# Side-chain swaps in a nanobody directed at a Nocardioides EthD domain

A helical phenylalanine, with its aromatic ring and its backbone both available to a partner, distinguished the site on the target, an EthD domain-containing protein from Nocardioides. All structures and binding effects described here were model predictions, and experiments might show otherwise.

Target sequence: MFRLTVQYDVPSDPATFDTQYFSQHVPLCASIPGLQATTFSKPRVVGPGTAPYLVAELDFEDVDSFKAAMASPEMGAVAADADTLPAGRVMFTGQLSDG

Starting nanobody: QVQLVESGGGLVQAGGSLRLSCAVSGRTLRYDAMGWFRQAPGKEREFVAGIRWSGGSTYVADSAKGRFTISRDNAKNSVYLQMDSLKPEDTALYYCAAAVYLPDGGELEESYVSYWGQGTQVTVSS

Here is the predicted structure of the unmutated complex.
């Protein structure tokens, strides 16, 4: 599995962010080609430091499936919608392996 | 693709019963809650009943309390609404709804709904 992780900063208005994210943004992700699974969490920090407000994890079969998704118009629409969300974000990818 | 598919709607006389079903099809969906909303002509969509995935806690709107029961079958990935003692006021298009995330202790509300079914019509004649 190959994972795209998206971490959102704490929004100034969490209720507005949540409504837009879960009712508008998440449904758009359903159309991403090759997407195998999605998960969402609102993490809490363990120990010192800070945690993001929301973490989304999008899993693909492999890196080639992810690259094809990134080239798709569906992912383009998801990225455009994400730019309207009232929170900054950081995105990164990685190959998953057994623990 | 994720689809919620409702069934079990129809025409029934006041005092009668109906059982609505909602099945999830397509990609595996992980969710915190599922439930039912309804919309009568010319009115806003309103919450009817919800059930949390973890623990199976249920919530029923005041207008349906004591008359409607929500349940689930995890093996079939399905949610059911048993509707008893139906009234003409219950006439509406009934939507299945899924929330992939809810705050701890939160009830299903429209702002967290990510996926909607197409709706099934319930008509209660007097």
């Amino acid at each position: 599995m190959f994972r795209l992780t998206v971490q959102y900063d704490v929004p100034s208005d969490p209720a507005t962010f949540d409504t837009q994210y879960f009712s508008q943004h998440v449904p758009l992700c359903a159309s991403i080609p090759g997407l195998q699974a999605t998960t969402f969490s609102k993490p809490r920090v363990v120990g010192p430091g800070t945690a993001p407000y929301l973490v989304a994890e999008l899993d693909f079969e492999d890196v080639d499936s992810f690259k094809a998704a990134m080239a798709s118009p569906e992912m383009g629409a998801v990225a455009a919608d994400a730019d309207t969300l009232p929170a900054g974000r950081v995105m990164f990818t990685g190959q998953l392996s057994d623990g | 693709q994720v689809q919620l598919v409702e069934s079990g709607g129809g025409l029934v006389q006041a005092g009668g019963s109906l059982r609505l079903s909602c099945a999830v099809s397509g990609r595996t969906l992980r969710y915190d809650a599922m439930g039912w909303f309804r919309q009568a002509p010319g009115k806003e969509r309103e919450f009817v009943a919800g059930i949390r995935w973890s623990g199976g806690s249920t919530y029923v709107a005041d207008s349906a309390k004591g008359r409607f029961t929500i349940s689930r079958d995890n093996a079939k990935n399905s949610v059911y609404l048993q509707m008893d003692s139906l009234k003409p006021e219950d006439t509406a298009l009934y939507y299945c709804a899924a929330a992939v995330y809810l705050p701890d202790g939160g009830e299903l509300e429209e702002s967290y709904v990510s996926y909607w079914g197409q709706g099934t019509q319930v008509t209660v004649s007097s």

Residues were numbered sequentially along each chain, not by an antibody scheme. In the starting design, the binder's CDR3 loop gathered around target Phe22. Binder Val100, Tyr101 and Tyr112 lay against it, also reaching target Phe40, Lys42 and Asp18, respectively, while binder Ser114 hydrogen-bonded to its backbone. Binder Ser111 met target Thr19, and Arg27 in CDR1 met target Leu35.

## S114P and Y115D

The variant with S114P and Y115D ranked far lower than the starting design and was dropped. Binder Ser114 had bonded to the backbone of target Phe22, and Tyr115 had grazed target Val26, Pro27 and Ala30. No reliable binding mode remained, perhaps because proline cannot donate a hydrogen bond and aspartate brought charge to a nonpolar patch.

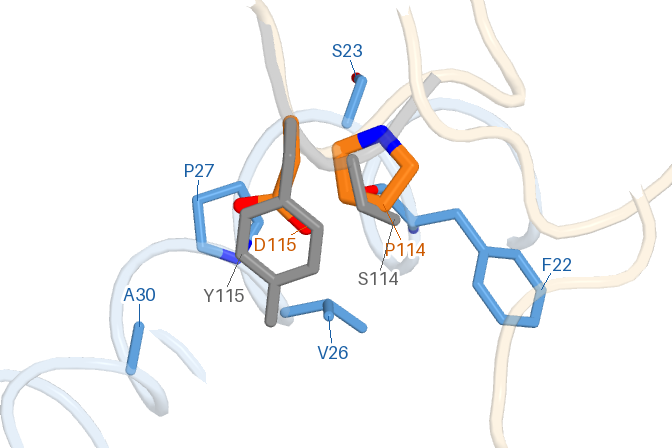
S114P and Y115D on the earlier pose, with old side chains gray, new ones orange and target Phe22, Ser23, Val26, Pro27 and Ala30 blue. These views use one predicted model apiece and draw its polar contacts as dashes; the text counts only contacts that most of the models share.

## S111I and Y115S

Pairing S111I with Y115S also ranked far lower. Binder Ser111 had rested on target Thr19, but the variant could not be placed with confidence. Loss of the ring at binder position 115 was a plausible cause, although the branched isoleucine may have contributed.

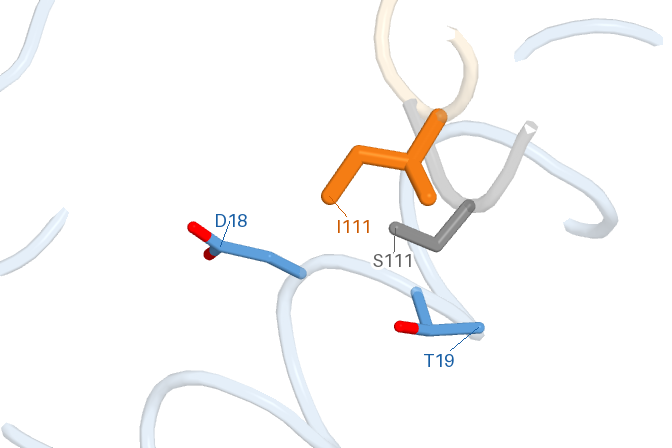
S111I beside target Asp18 and Thr19.

## S114N and Y115I

With S114N and Y115I, the variant ranked far lower, leaving the starting design in place. No dependable complex emerged. Asparagine may have been too long to reproduce the serine's bond to target Phe22, and isoleucine, though nonpolar, lacked tyrosine's flat face.

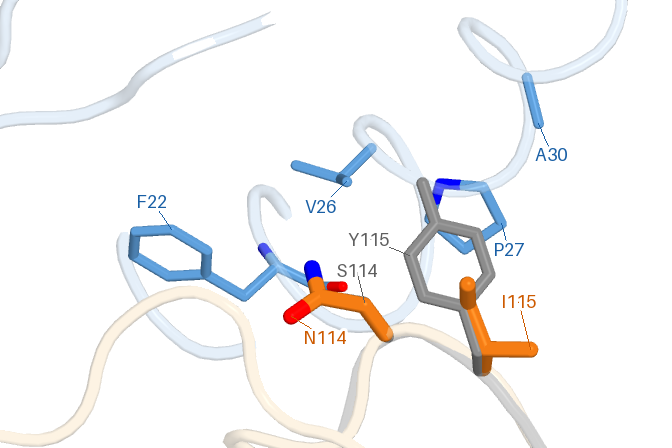
S114N and Y115I on the earlier pose, with target Phe22, Val26, Pro27 and Ala30.

## Y112H and Y115F

The swaps Y112H and Y115F ranked higher, giving a new best design so far. Binder His112 kept the tyrosine's hydrogen bond to target Asp18 and its contact with Phe22, though it no longer packed against Asp18. Binder Phe115 settled onto target Val26, Pro27 and Ala30, which tyrosine had only brushed. Binder Val100 also gained target Val26, and binder Tyr101 gained target Phe40. Removing the hydroxyl at 115 may have suited the nonpolar patch, but neither swap was tested alone.

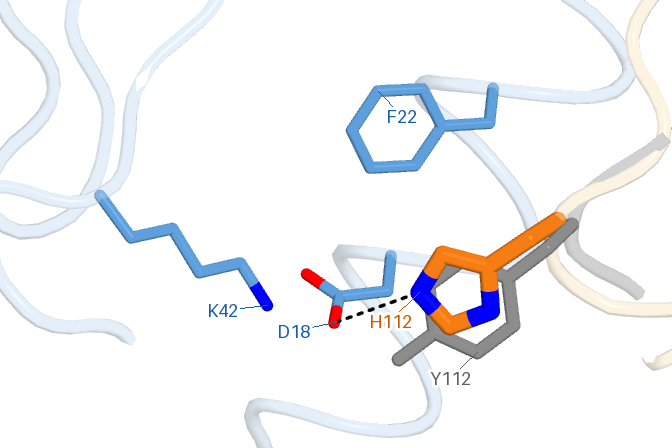
Y112H with target Asp18, Phe22 and Lys42.

## Y101F and F115Y

Combining Y101F with F115Y ranked far lower than the best design so far. Binder Phe101 retained the tyrosine's contacts with target Phe22, Phe40, Ser41 and Lys42. Binder Tyr115, however, held target Pro27 while losing Val26 and Ala30, and a backbone hydrogen bond between binder Gln1 and target Ala30 disappeared. This pointed toward the restored hydroxyl at 115, without excluding a cost from Y101F.

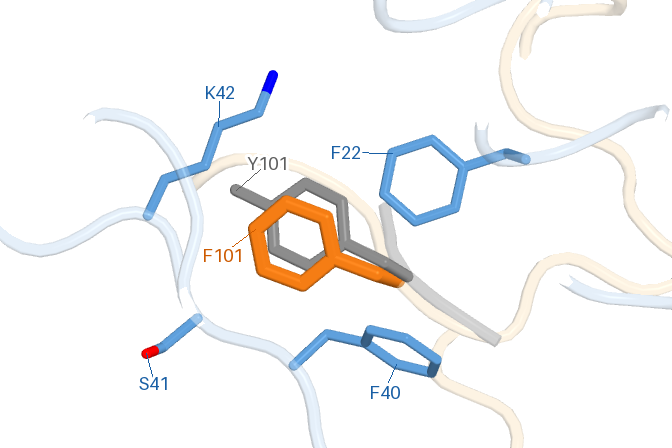
Y101F with target Phe22, Phe40, Ser41 and Lys42.

## H112D

On its own, H112D ranked far lower and was discarded. Binder His112 had hydrogen-bonded to target Asp18 and leaned on Phe22, whereas the variant had no convincing placement. Aspartate probably faced repulsion from the like-charged Asp18, and it offered Phe22 no ring.

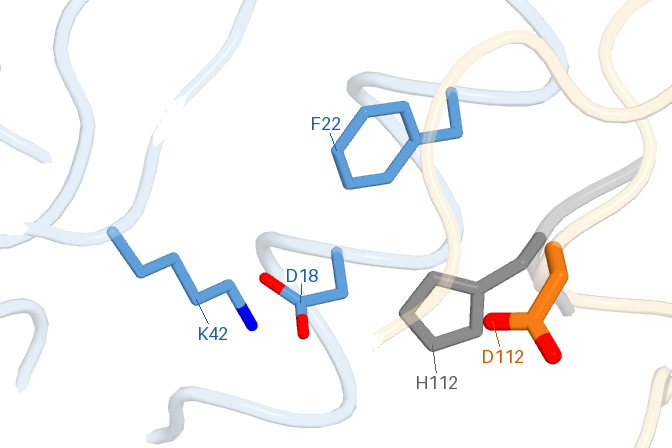
H112D on the earlier pose, with target Asp18, Phe22 and Lys42.

## Y31L

The CDR1 swap Y31L ranked higher and was carried forward with Y112H and Y115F. Neither tyrosine nor leucine at this position touched the target consistently, so direct contacts did not explain the gain. Nearby binder Leu29 acquired a contact with target Ala30, suggesting an indirect effect on how the loop sat.

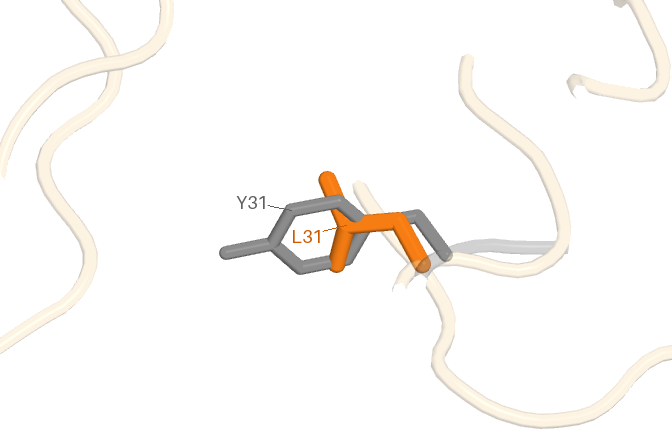
Y31L, with no target residue near enough to be drawn.

## V100L and S114A

The variant carrying V100L and S114A ranked far lower. The binder shifted: Leu100 kept target Phe22 and Val26 but lost Phe40, while Ala114 touched target Pro27 in place of the serine's bond to Phe22 and contact with Val26. Binder Tyr101 traded target Phe40 and Ser41 for Asp18, binder Leu29 left target Ala30, and binder Arg27 bonded to the backbone of target Gln36. Either added bulk or the missing hydroxyl could have displaced CDR3.

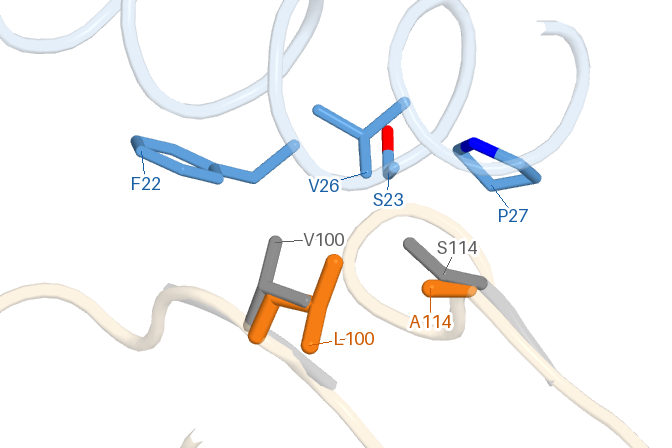
V100L and S114A, with the old binder laid onto the new pose beside target Phe22, Ser23, Val26 and Pro27.

## H112M and F115S

Together, H112M and F115S ranked far lower. In the best design so far, binder His112 lay against target Asp18 and Phe22, now hydrogen-bonding to Lys42, and binder Phe115 covered target Val26, Pro27 and Ala30. The variant's position was uncertain, plausibly because it gave up both a polar link and a broad nonpolar surface.

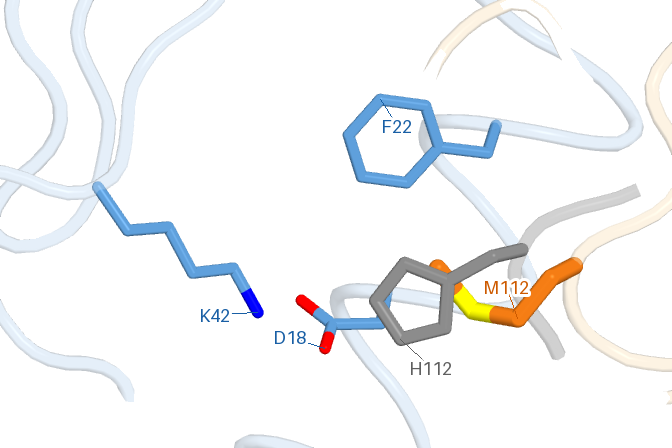
H112M near target Asp18, Phe22 and Lys42.

## L102Y and S111M

Introducing L102Y and S111M gave a variant that ranked higher, and both swaps joined the best design so far. Binder Met111 kept the serine's contact with target Thr19 and extended to Ala15, a helical turn away. Binder His112 regained its hydrogen bond to target Asp18. Position 102 made no persistent contact before or after, so methionine's flexible reach was the more visible explanation, though its effect was not isolated.

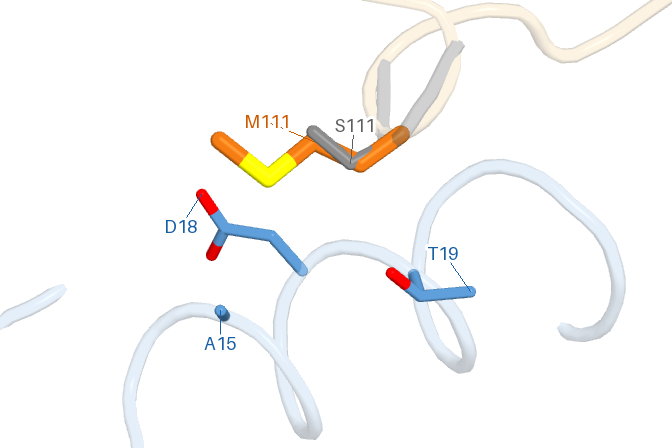
S111M with target Ala15, Asp18 and Thr19.

## F115V

The single swap F115V ranked far lower. Binder Phe115 had lain across target Pro27 and Ala30, and with valine no trustworthy complex was predicted. Nonpolar character alone appeared insufficient here, probably because a short, branched side chain could not span the same surface.

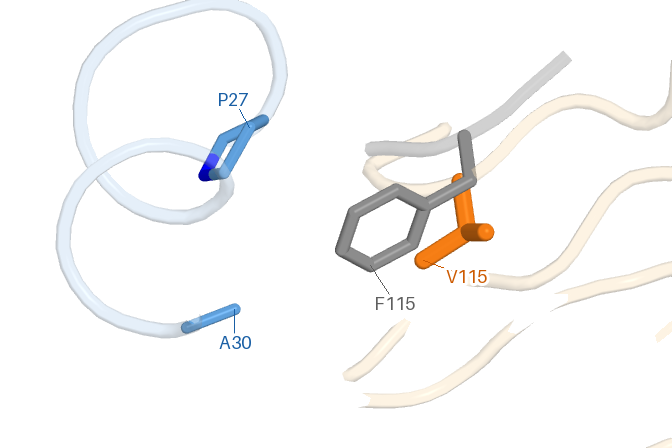
F115V beside target Pro27 and Ala30.

## V100P and F115L

A far lower rank followed V100P and F115L. Binder Val100 had nestled among target Phe22, Val26 and Phe40, but the variant lacked a well-defined binding mode. Proline may have distorted the CDR3 backbone, while leucine removed the ring facing target Pro27.

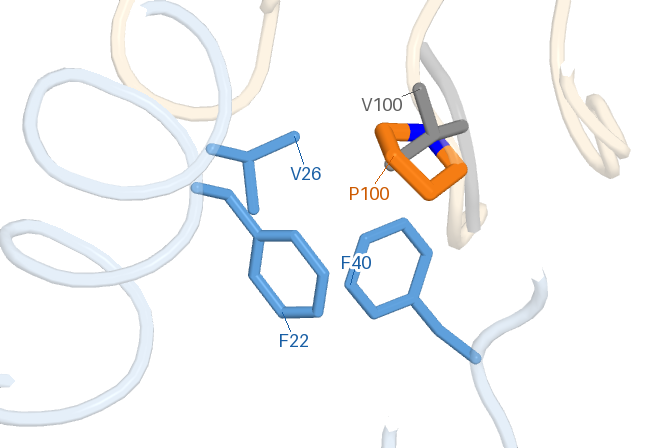
V100P with target Phe22, Val26 and Phe40.

## V100I and F115V

The V100I and F115V variant likewise ranked far lower. Its placement was too doubtful to show whether isoleucine kept valine's nonpolar contacts. Because F115V alone had already had this effect, the result showed only that isoleucine at binder position 100 did not rescue it.

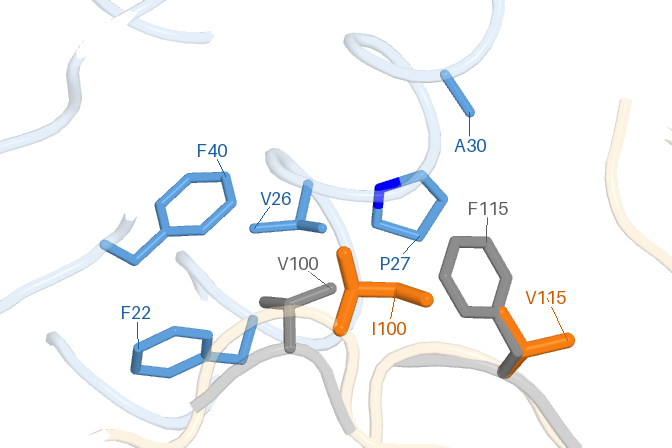
V100I and F115V on the earlier pose, with target Phe22, Val26, Pro27, Ala30 and Phe40.

## Y101S and F115L

When Y101S accompanied F115L, the variant ranked far lower. Binder Tyr101 had spanned target Phe22, Ser41 and Lys42, and binder Phe115 had covered target Pro27 and Ala30. Without these rings no credible arrangement was found, presumably because too much packing surface had gone.

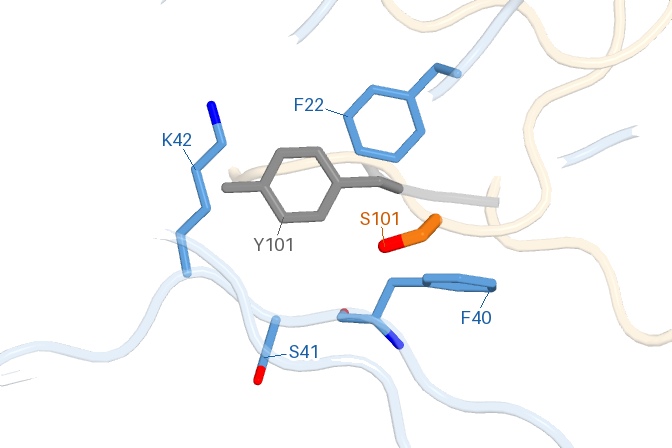
Y101S on the earlier pose, with target Phe22, Phe40, Ser41 and Lys42.

## L29S and R30K

In CDR1, L29S with R30K ranked far lower. Binder Leu29 had packed against target Val26, Ala30 and Thr38, whereas serine only hydrogen-bonded to Thr38. Binder Lys30 skimmed target Thr38 just as arginine had. The new polar bond apparently did not make up for the lost nonpolar packing.

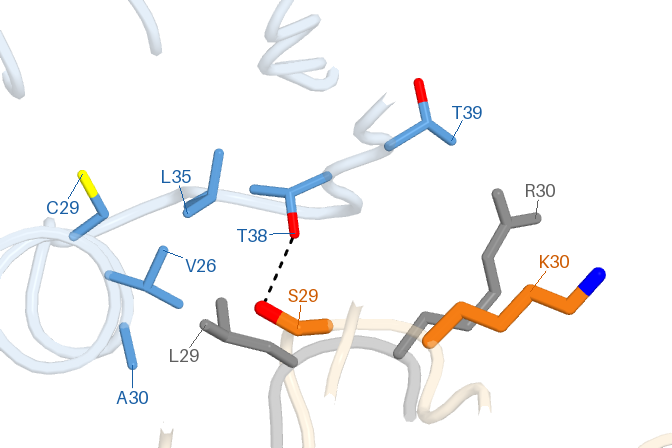
L29S and R30K with target Val26, Cys29, Ala30, Leu35, Thr38 and Thr39.

## L29F and S114M

The pair L29F and S114M ranked far lower and was set aside. The binder could not be positioned reliably. Phenylalanine may have crowded leucine's space beside target Val26 and Ala30, and methionine's side chain could not replace serine's as a hydrogen-bond partner for target Phe22.

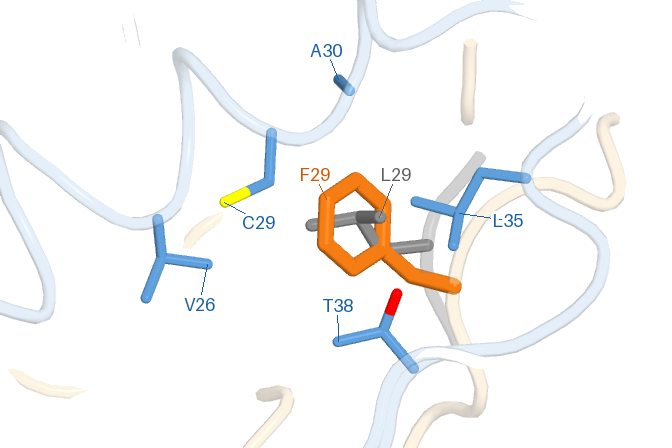
L29F with target Val26, Cys29, Ala30, Leu35 and Thr38.

## Y101W and F115W

With Y101W and F115W, the variant ranked about level with the best design so far and was not adopted. Binder Trp101 kept target Phe22 and Lys42 and exchanged Ser41 for Phe40. Binder Trp115 kept target Pro27 and exchanged Ala30 for Val26, while binder Leu29 moved from target Val26 to Cys29. Larger aromatic rings seemed to be tolerated, at least as a pair.

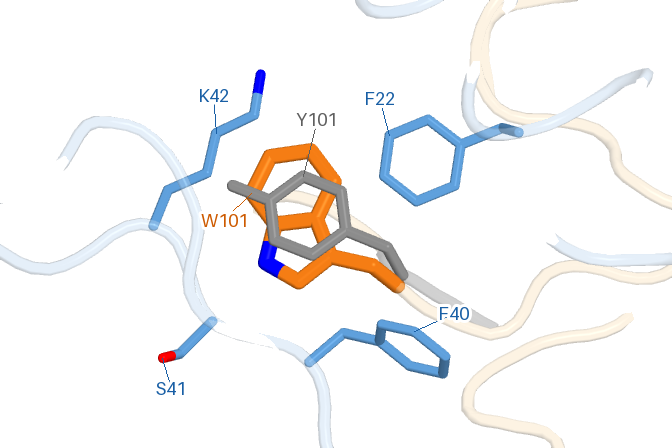
Y101W with target Phe22, Phe40, Ser41 and Lys42.

## L29R

The L29R variant ranked far lower. Leucine's contacts with target Val26, Ala30 and Thr38 gave way to an unresolved binding mode. A long, charged side chain was probably a poor match for this largely nonpolar surface.

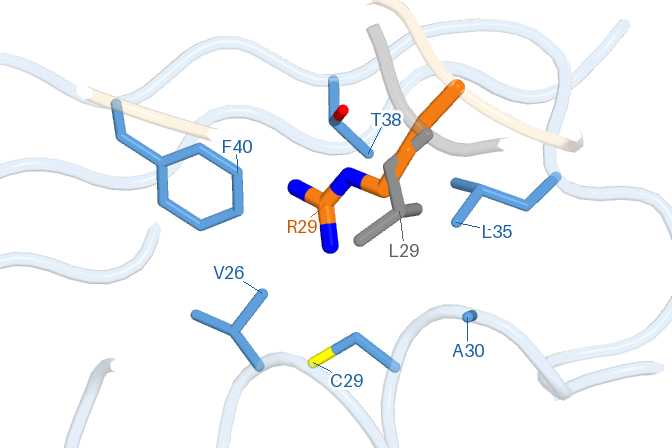
L29R on the earlier pose, with target Val26, Cys29, Ala30, Leu35, Thr38 and Phe40.

## Y31L, L102Y, S111M, Y112H and Y115F combined

The best design overall carried these five swaps. It ranked far higher than the starting nanobody, and its interface was predicted with confidence.

Final sequence: QVQLVESGGGLVQAGGSLRLSCAVSGRTLRLDAMGWFRQAPGKEREFVAGIRWSGGSTYVADSAKGRFTISRDNAKNSVYLQMDSLKPEDTALYYCAAAVYYPDGGELEEMHVSFWGQGTQVTVSS

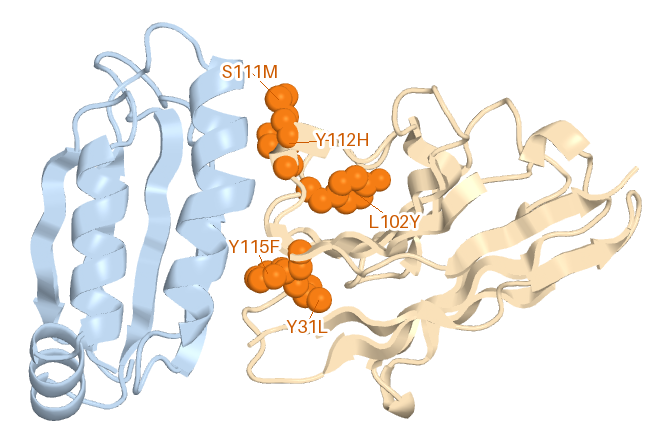
The final complex, with the target pale blue, the binder pale orange and side chains that differ from the start as orange spheres.

The predictions favored a binder that surrounded target Phe22 and covered the neighboring nonpolar patch of Val26, Pro27 and Ala30. Binder position 115 did best with a ring lacking a hydroxyl: phenylalanine, or tryptophan when paired with Trp101. Leucine was preferred at binder position 29. Compact Val100, an aromatic residue at 101 and a small hydrogen-bonding serine at 114 were also favored, although that evidence came only from paired swaps.

Toward target Ala15, Asp18 and Thr19, the higher-ranked designs used a ring capable of hydrogen bonding, His112, and a long, flexible side chain, Met111. Binder Leu31 helped without steady target contact, while the contribution of Tyr102 remained unknown.

The predictions disfavored an acidic residue facing target Asp18, a charged or small polar residue at binder position 29, and every nonaromatic residue tried at 115. Variants that replaced Val100 or Ser114, including those with proline, all ranked far lower, which argued for leaving both in place.